Replacements in a minibinder against a DUF3783 domain-containing protein

The target is a DUF3783 domain-containing protein from Eubacteriales.

Target sequence: MSNNKLMLIYGFEEKEKDFLDKIILELNLPSYKIIEKTMGNMTLRDIINGLKIETYNQYIPDEKVILFNNFSDEEVNAAVKAIRSNKELKPILAVVTPTSINWEFHTLLEHLLEERKQAQKYIKQKNK

Starting binder sequence: DDDPDSVKLHILFVQDDEDYEVYFARAKDKKDPNLQKPVMIFIKDKEVTIYNLDPKNKKKYEKLMNRLKKKFEKEGYTVTIEDVEEEDN

Structure prediction before any mutation:
Amino acid sequence: MSNNKLMLIYGFEEKEKDFLDKIILELNLPSYKIIEKTMGNMTLRDIINGLKIETYNQYIPDEKVILFNNFSDEEVNAAVKAIRSNKELKPILAVVTPTSINWEFHTLLEHLLEERKQAQKYIKQKNK
Amino acid sequence: DDDPDSVKLHILFVQDDEDYEVYFARAKDKKDPNLQKPVMIFIKDKEVTIYNLDPKNKKKYEKLMNRLKKKFEKEGYTVTIEDVEEEDN
């Protein structure tokens, strides 16, 4: 059986990856694989399984994303807490679901951005 | 009202905010895998606000939302359920 506990990261700079490496070591978390912009038409399932197909040539937004795959609830909570402690790094954090694992990365990112837009609207309403 | 442990959250997305932990999720009934409802959950201190993101079907999911509320209350939170007021179409 393949161990598929991992993170997928997109849009990270080298010092941000160094920070993640520190968290992974300190919390004994699963490591990550990197999504490149040229992988935008790969499904999350194929990326998780180790394929790297760099054929996508359309625009993908410059966002920072971490996707948690097959993490326990405890692992997600610990990772989210540690990542959020770094106020200079504000990635979109999401879990891979039975639905989203079959989505192409560019489609997933579009959905996350729309959900962020909706969340900003409700946060603004709540703070009034 | 039924067992609050019958509700499982599928976290779709976590939004980072200065004052709140904000989660987009689907509240899912363990007994009926097709019964699920999109919610947004704001957490600050011991207060939880659960937004119903599909108010047009509110009556269909009333028991599921009550179980979700009780699940957070069992953990010591004060819980408010709010409907999205945005007009759709």
């Amino acid at each position: 059986m393949s161990n598929n506990k991992l993170m997928l990261i997109y849009g990270f700079e080298e010092k941000e990856k160094d920070f993640l490496d520190k968290i992974i070591l300190e919390l004994n978390l699963p490591s990550y694989k990197i999504i490149e912009k040229t992988m935008g038409n790969m499904t999350l399932r194929d990326i998780i399984n180790g394929l790297k197909i760099e054929t996508y040539n359309q625009y993908i937004p410059d966002e920072k994303v971490i996707l948690f795959n097959n993490f326990s609830d405890e692992e997600v909570n610990a990772a989210v807490k540690a990542i959020r402690s770094n106020k200079e790094l504000k990635p979109i954090l999401a879990v891979v679901t039975p639905t989203s694992i079959n989505w192409e990365f560019h489609t997933l990112l579009e959905h996350l951005l729309e959900e962020r837009k909706q969340a900003q609207k409700y946060i603004k309403q709540k703070n009034k | 009202d039924d067992d609050p442990d019958s509700v499982k959250l599928h976290i779709l997305f976590v939004q980072d905010d200065e004052d709140y932990e904000v989660y987009f999720a689907r509240a899912k009934d363990k007994k009926d895998p097709n019964l699920q409802k999109p919610v947004m959950i704001f957490i600050k201190d011991k207060e939880v606000t659960i937004y119903n993101l599909d108010p047009k079907n509110k009556k269909k999911y009333e028991k599921l939302m009550n179980r979700l509320k009780k699940k957070f209350e069992k953990e010591g939170y004060t819980v408010t359920i709010e409907d999205v007021e945005e007009e759709d179409n």

All structures here are computed rather than measured, so read every effect on binding as a prediction.

Is the D16E mutant worse at binding the target than the starting sequence?

Result: No, it is predicted to be about equivalent. The binder shifts, but either acid at this strand 1 position forms a salt bridge with target R84. The starting design remains the parent sequence.

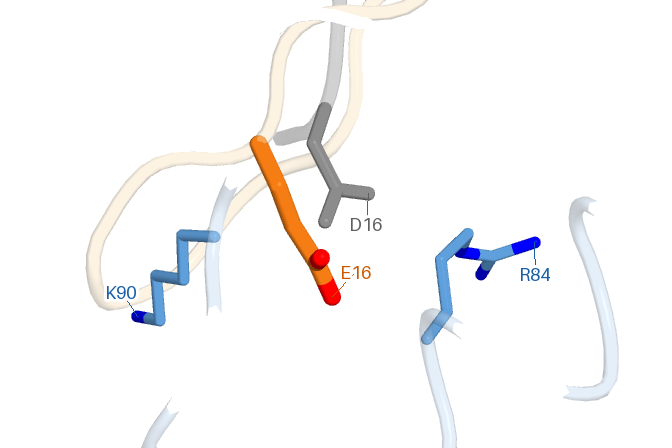
D16E beside target R84 and K90, with the old side chain gray, the new one orange and target residues blue. The close-ups each come from a single predicted structure, whose polar contacts are dashed; the text follows the consensus of the predictions, so the two can differ.

After H10Q, does the binder hold the target more or less avidly?

Result: More avidly, the prediction suggests. On strand 1, H10 has no steady partner, whereas glutamine rests against target D73. The binder repositions, gaining a backbone hydrogen bond from its L12 to target V95 and a hydrogen bond from its Q15 to target R116. Better strand pairing may explain the gain, and H10Q joins the parent sequence.

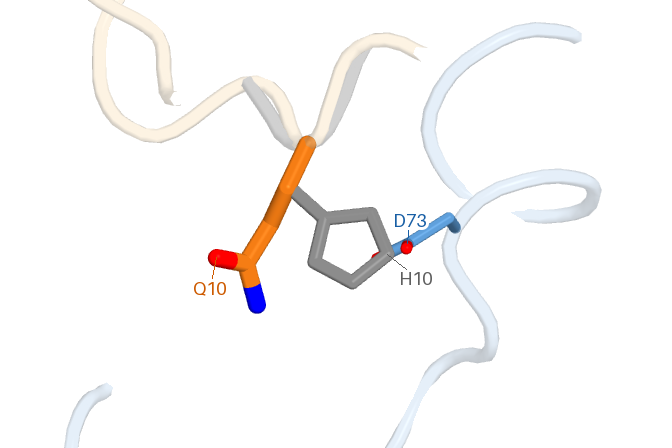
H10Q near target D73, with the old binder laid onto the new pose.

Might L12F+F42G be expected to bind more poorly?

Result: Yes, far poorer binding is expected, and the mutant cannot be placed reliably on the target. In the parent sequence, L12 pairs with target V95, while F42 on strand 3 meets target A119, Y122 and I123. Glycine may strip away that hydrophobic support, but neither replacement is tested alone.

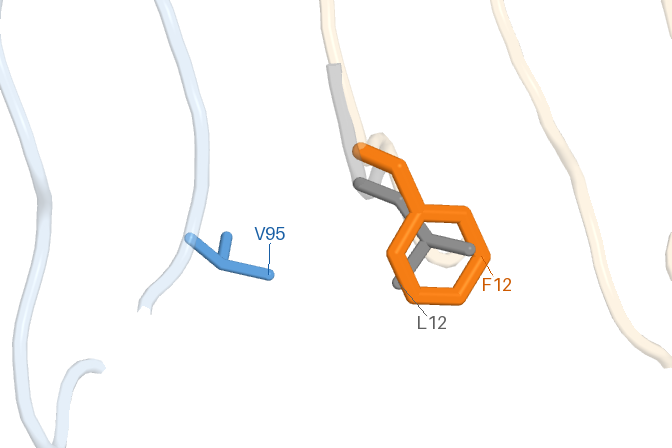
L12F near target V95, with the mutant laid onto the earlier design's pose.

Is Q10R+I11E a worse binder than the parent sequence?

Result: Yes, it is predicted to be worse. On strand 1, R10 loses target D73, and E11 only grazes target L93 where I11 lay against N77. The binder shifts and loses its backbone bonds to target L93 and V95, suggesting that one or both charges disturb strand pairing.

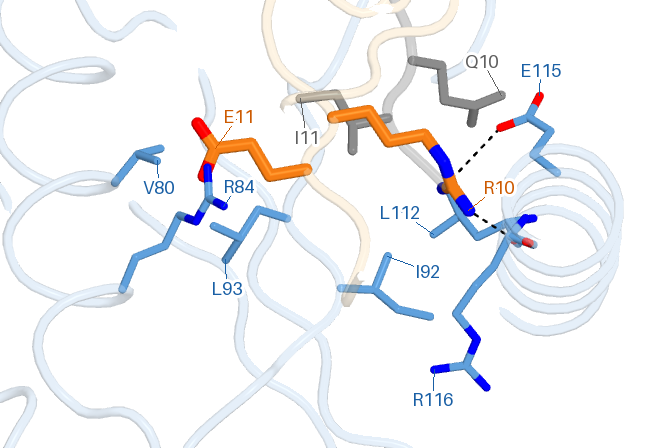
Q10R+I11E with target residues including V80, R84 and L93, the old binder laid onto the new pose.

Does V14W make binding more or less avid?

Result: Less avid, according to the prediction. Tryptophan keeps valine's backbone bond to target L93 and trades contact with R84 for V76, V80, A94 and V95. However, binder Q10, Q15 and D16 lose interactions, so the large ring may fit at the expense of the rest of strand 1.

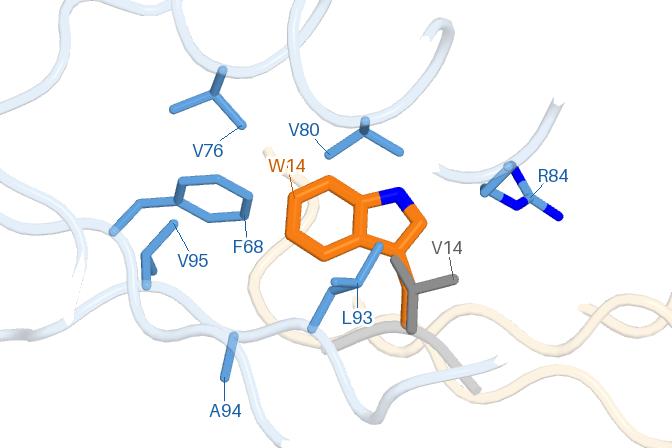
V14W among target F68, V76, V80, R84, L93, A94 and V95.

Should poorer binding be expected from F24D+F42W?

Result: Yes, much poorer binding is predicted, with no dependable bound arrangement. F24 on strand 2 normally lies against target E115, which could repel an aspartate. Tryptophan at binder position 42 might also crowd the target helix. Their effects cannot be separated.

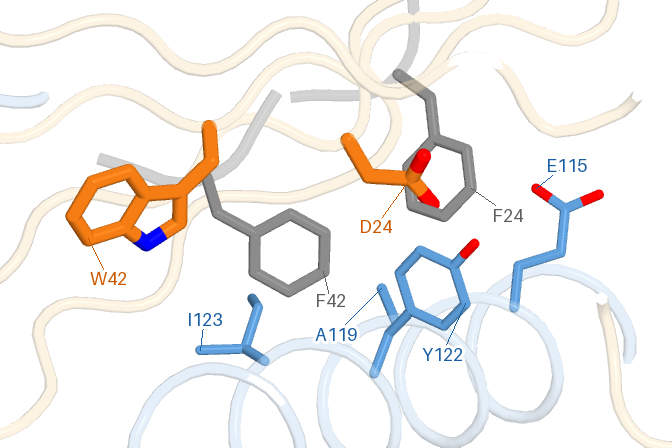
F24D+F42W with target E115, A119, Y122 and I123.

Does F13W+V14N bind worse than the parent sequence?

Result: Yes, its modelled binding is worse. In a shifted pose, binder residue 13 leaves target I92, L112 and E115 for R84 and L93, while residue 14 moves to target I123. The backbone bonds to target L93 and V95 disappear, which probably accounts for the decline.

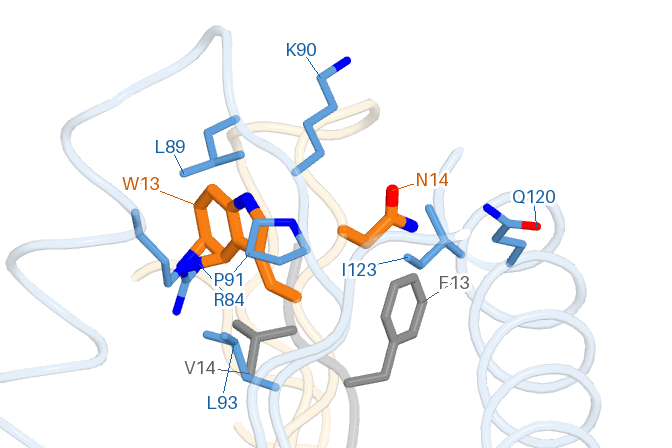
F13W+V14N with target residues including R84, L93 and I123, the old binder laid onto the new pose.

After D17I, is the target bound more or less avidly?

Result: Far more avidly, by prediction. On strand 1, aspartate contacts only target I123, while isoleucine also reaches R116 and Q120. A branched hydrophobic group plausibly suits the carbon-rich parts of these helix side chains. Binder Q15 also gains a hydrogen bond to the backbone of target L112. D17I is carried forward.

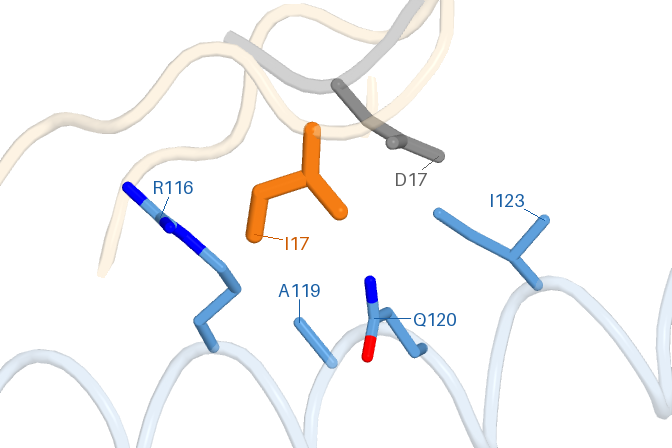
D17I with target R116, A119, Q120 and I123.

Might the T49D mutant bind more poorly?

Result: No; similar binding is expected. On strand 4, a hydrogen bond to target K126 becomes a salt bridge, apparently an even trade. The parent sequence keeps T49.

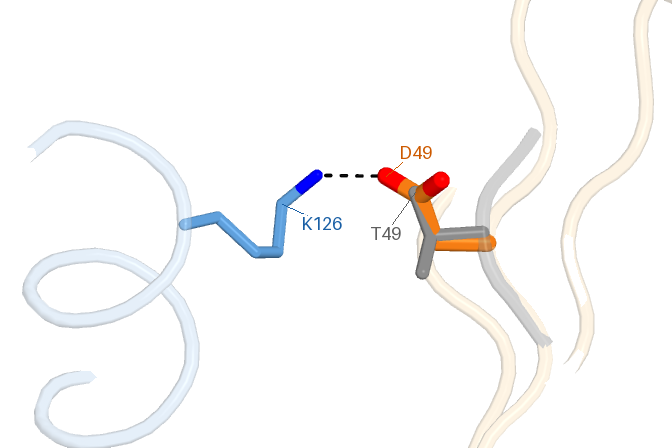
T49D beside target K126.

Is Y23F worse at binding than the parent sequence?

Result: No, it is computed to be about equivalent. Either ring on strand 2 only brushes target V80 and R84, so the hydroxyl seems to matter little. Y23 stays.

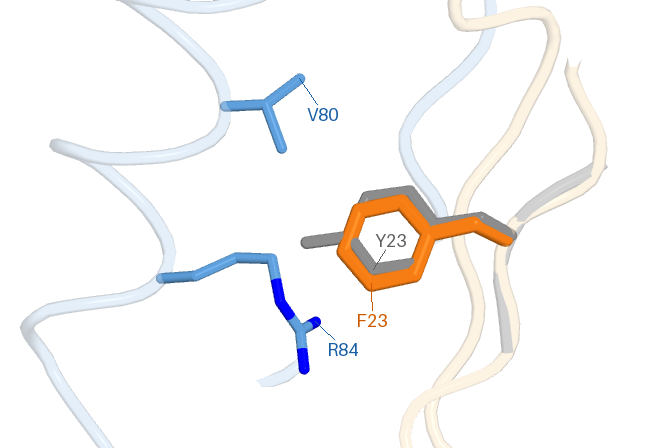
Y23F with target V80 and R84.

With Y20D, is binding more or less avid?

Result: Apparently neither; predicted binding looks unchanged. Tyrosine on strand 2 leans on target I123 and K126. Aspartate keeps the I123 contact and forms a salt bridge with K126, but binder T49 loses its hydrogen bond to that lysine, perhaps cancelling any benefit. Y20 is retained.

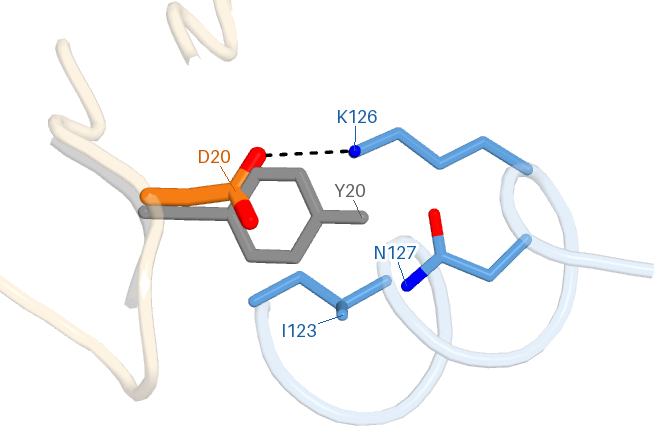
Y20D with target I123, K126 and N127.

Might F13S+F42L be expected to bind more poorly?

Result: No; it is expected to bind better. S13 gives up target L112, keeps A94 and hydrogen bonds to E115. L42 retains only I123 of phenylalanine's target partners, while binder V22 picks up target A119 and binder V14 gains target V80. Smaller side chains may let the sheet settle more snugly, though neither can be credited alone. Both enter the parent sequence.

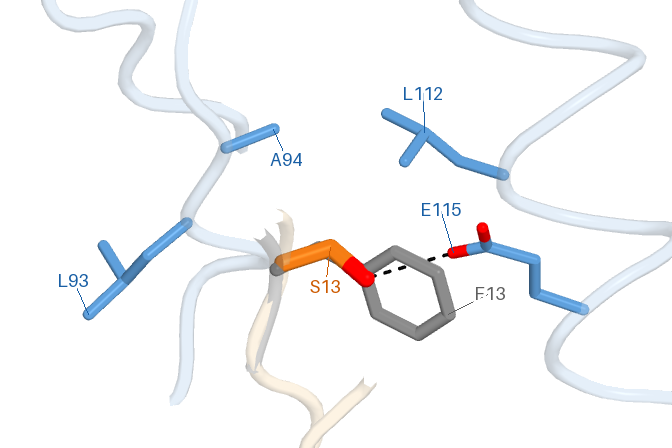
F13S with target L93, A94, L112 and E115.

Is the V14Y mutant a worse binder than this parent sequence?

Result: No, the two are predicted to be comparable. Tyrosine preserves valine's contacts with target V80, R84 and L93, including the backbone bond. Target R84 gains a hydrogen bond from binder Y23 but loses its salt bridge with binder D16. An aromatic ring can evidently fit here, but V14 stays.

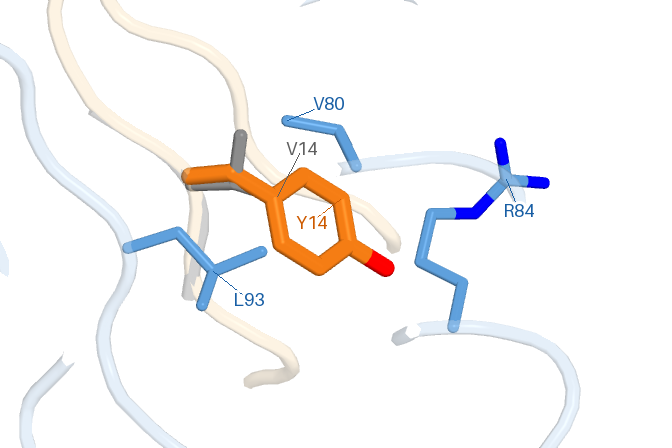
V14Y with target V80, R84 and L93.

After I17D+E21I, does the binder bind more or less avidly?

Result: Neither, it seems; modelled binding is about the same. D17 loses target R116 but hydrogen bonds to Q120, and I21 on strand 2 touches target R84 without glutamate's salt bridge. The contacts do not explain why reversing D17I costs so little here; E21I or the intervening F13S+F42L may compensate. Neither replacement is kept.

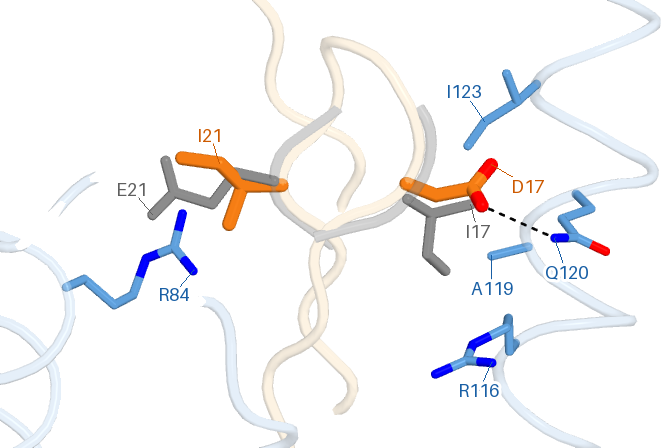
I17D+E21I with target R84, R116, A119, Q120 and I123.

Would D88E be expected to weaken binding?

Result: No; predicted binding is similar. Neither acid in this binder loop steadily engages the target, and the parent sequence is unchanged.

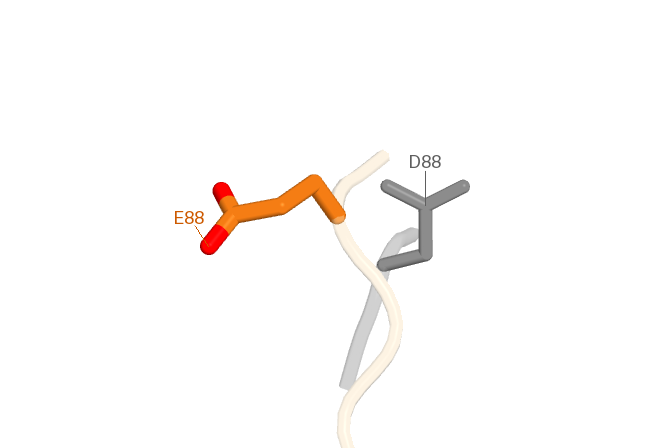
D88E, with no target residue close enough to be drawn.

Is Y20D worse than the parent sequence now that F13S+F42L is present?

Result: No, it is again predicted to be equivalent. The salt bridge to target K126 appears, perhaps offset by lost hydrogen bonds from binder Y20 to target N127 and from binder T49 to K126. Y20 remains.

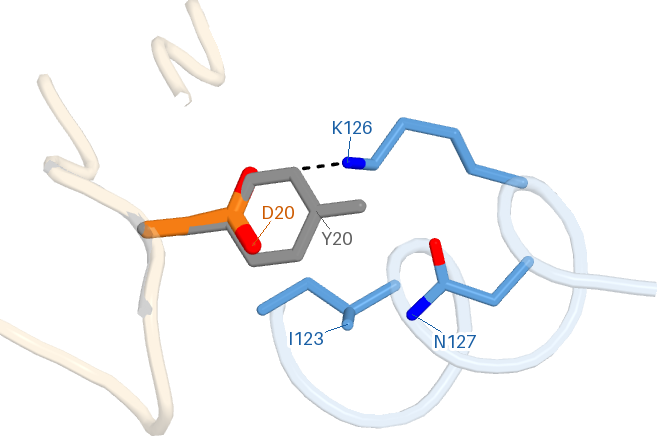
Y20D beside target I123, K126 and N127.

Does D16E make the present parent sequence bind more or less avidly?

Result: Apparently neither; computed binding looks unchanged. Glutamate keeps the salt bridge to target R84 and adds one to K90, which aspartate merely touches. Such charge pairs may add little when water competes for them. D16 is kept.

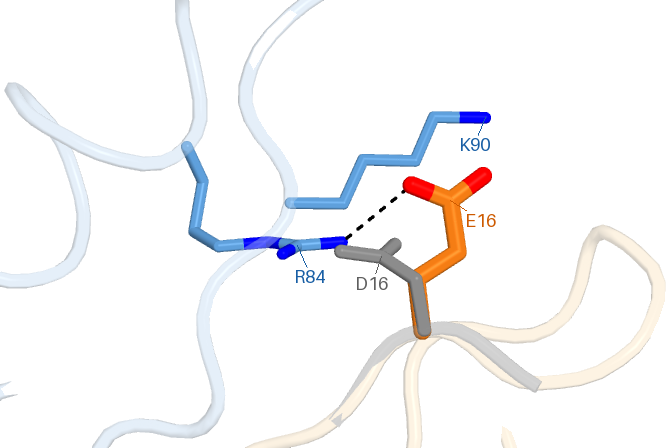
D16E with target R84 and K90.

The best design overall carries H10Q+F13S+D17I+F42L and is predicted to bind far better than the start, with a confidently modelled interface.

Final sequence: DDDPDSVKLQILSVQDIEDYEVYFARAKDKKDPNLQKPVMILIKDKEVTIYNLDPKNKKKYEKLMNRLKKKFEKEGYTVTIEDVEEEDN

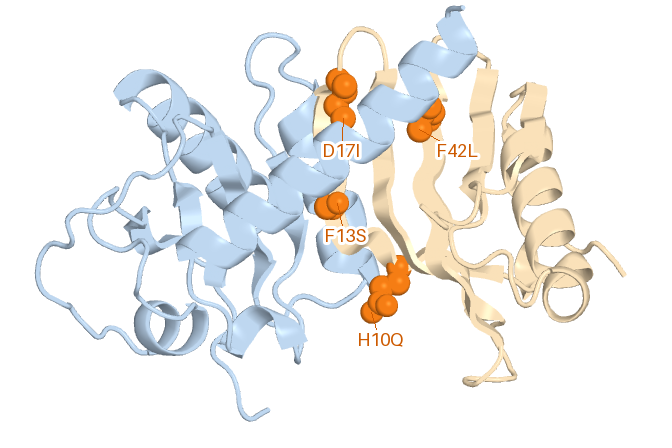
The whole final complex, with the target pale blue, the binder pale orange and side chains that differ from the start as orange spheres.

The predictions favor a binder whose strand 1 pairs with the target's strand, through backbone bonds from binder L12 and V14 to target V95 and L93. Along that binder strand, they favor glutamine at 10 beside target D73, valine or tyrosine at 14, and either acid at 16 facing target R84. Isoleucine at 17, against target R116, Q120 and I123, gives the largest predicted gain, although aspartate is tolerated later alongside E21I.

Against the target helix, the predictions favor serine at binder position 13, bonding to target E115, together with leucine at 42, touching target I123. Binder positions 20 and 49 each accept aspartate near target K126, but extra salt bridges bring no clear benefit. The replacements to avoid are V14W, the pairs Q10R+I11E and F13W+V14N that undo strand pairing, and above all L12F+F42G and F24D+F42W, which leave no reliable modelled complex.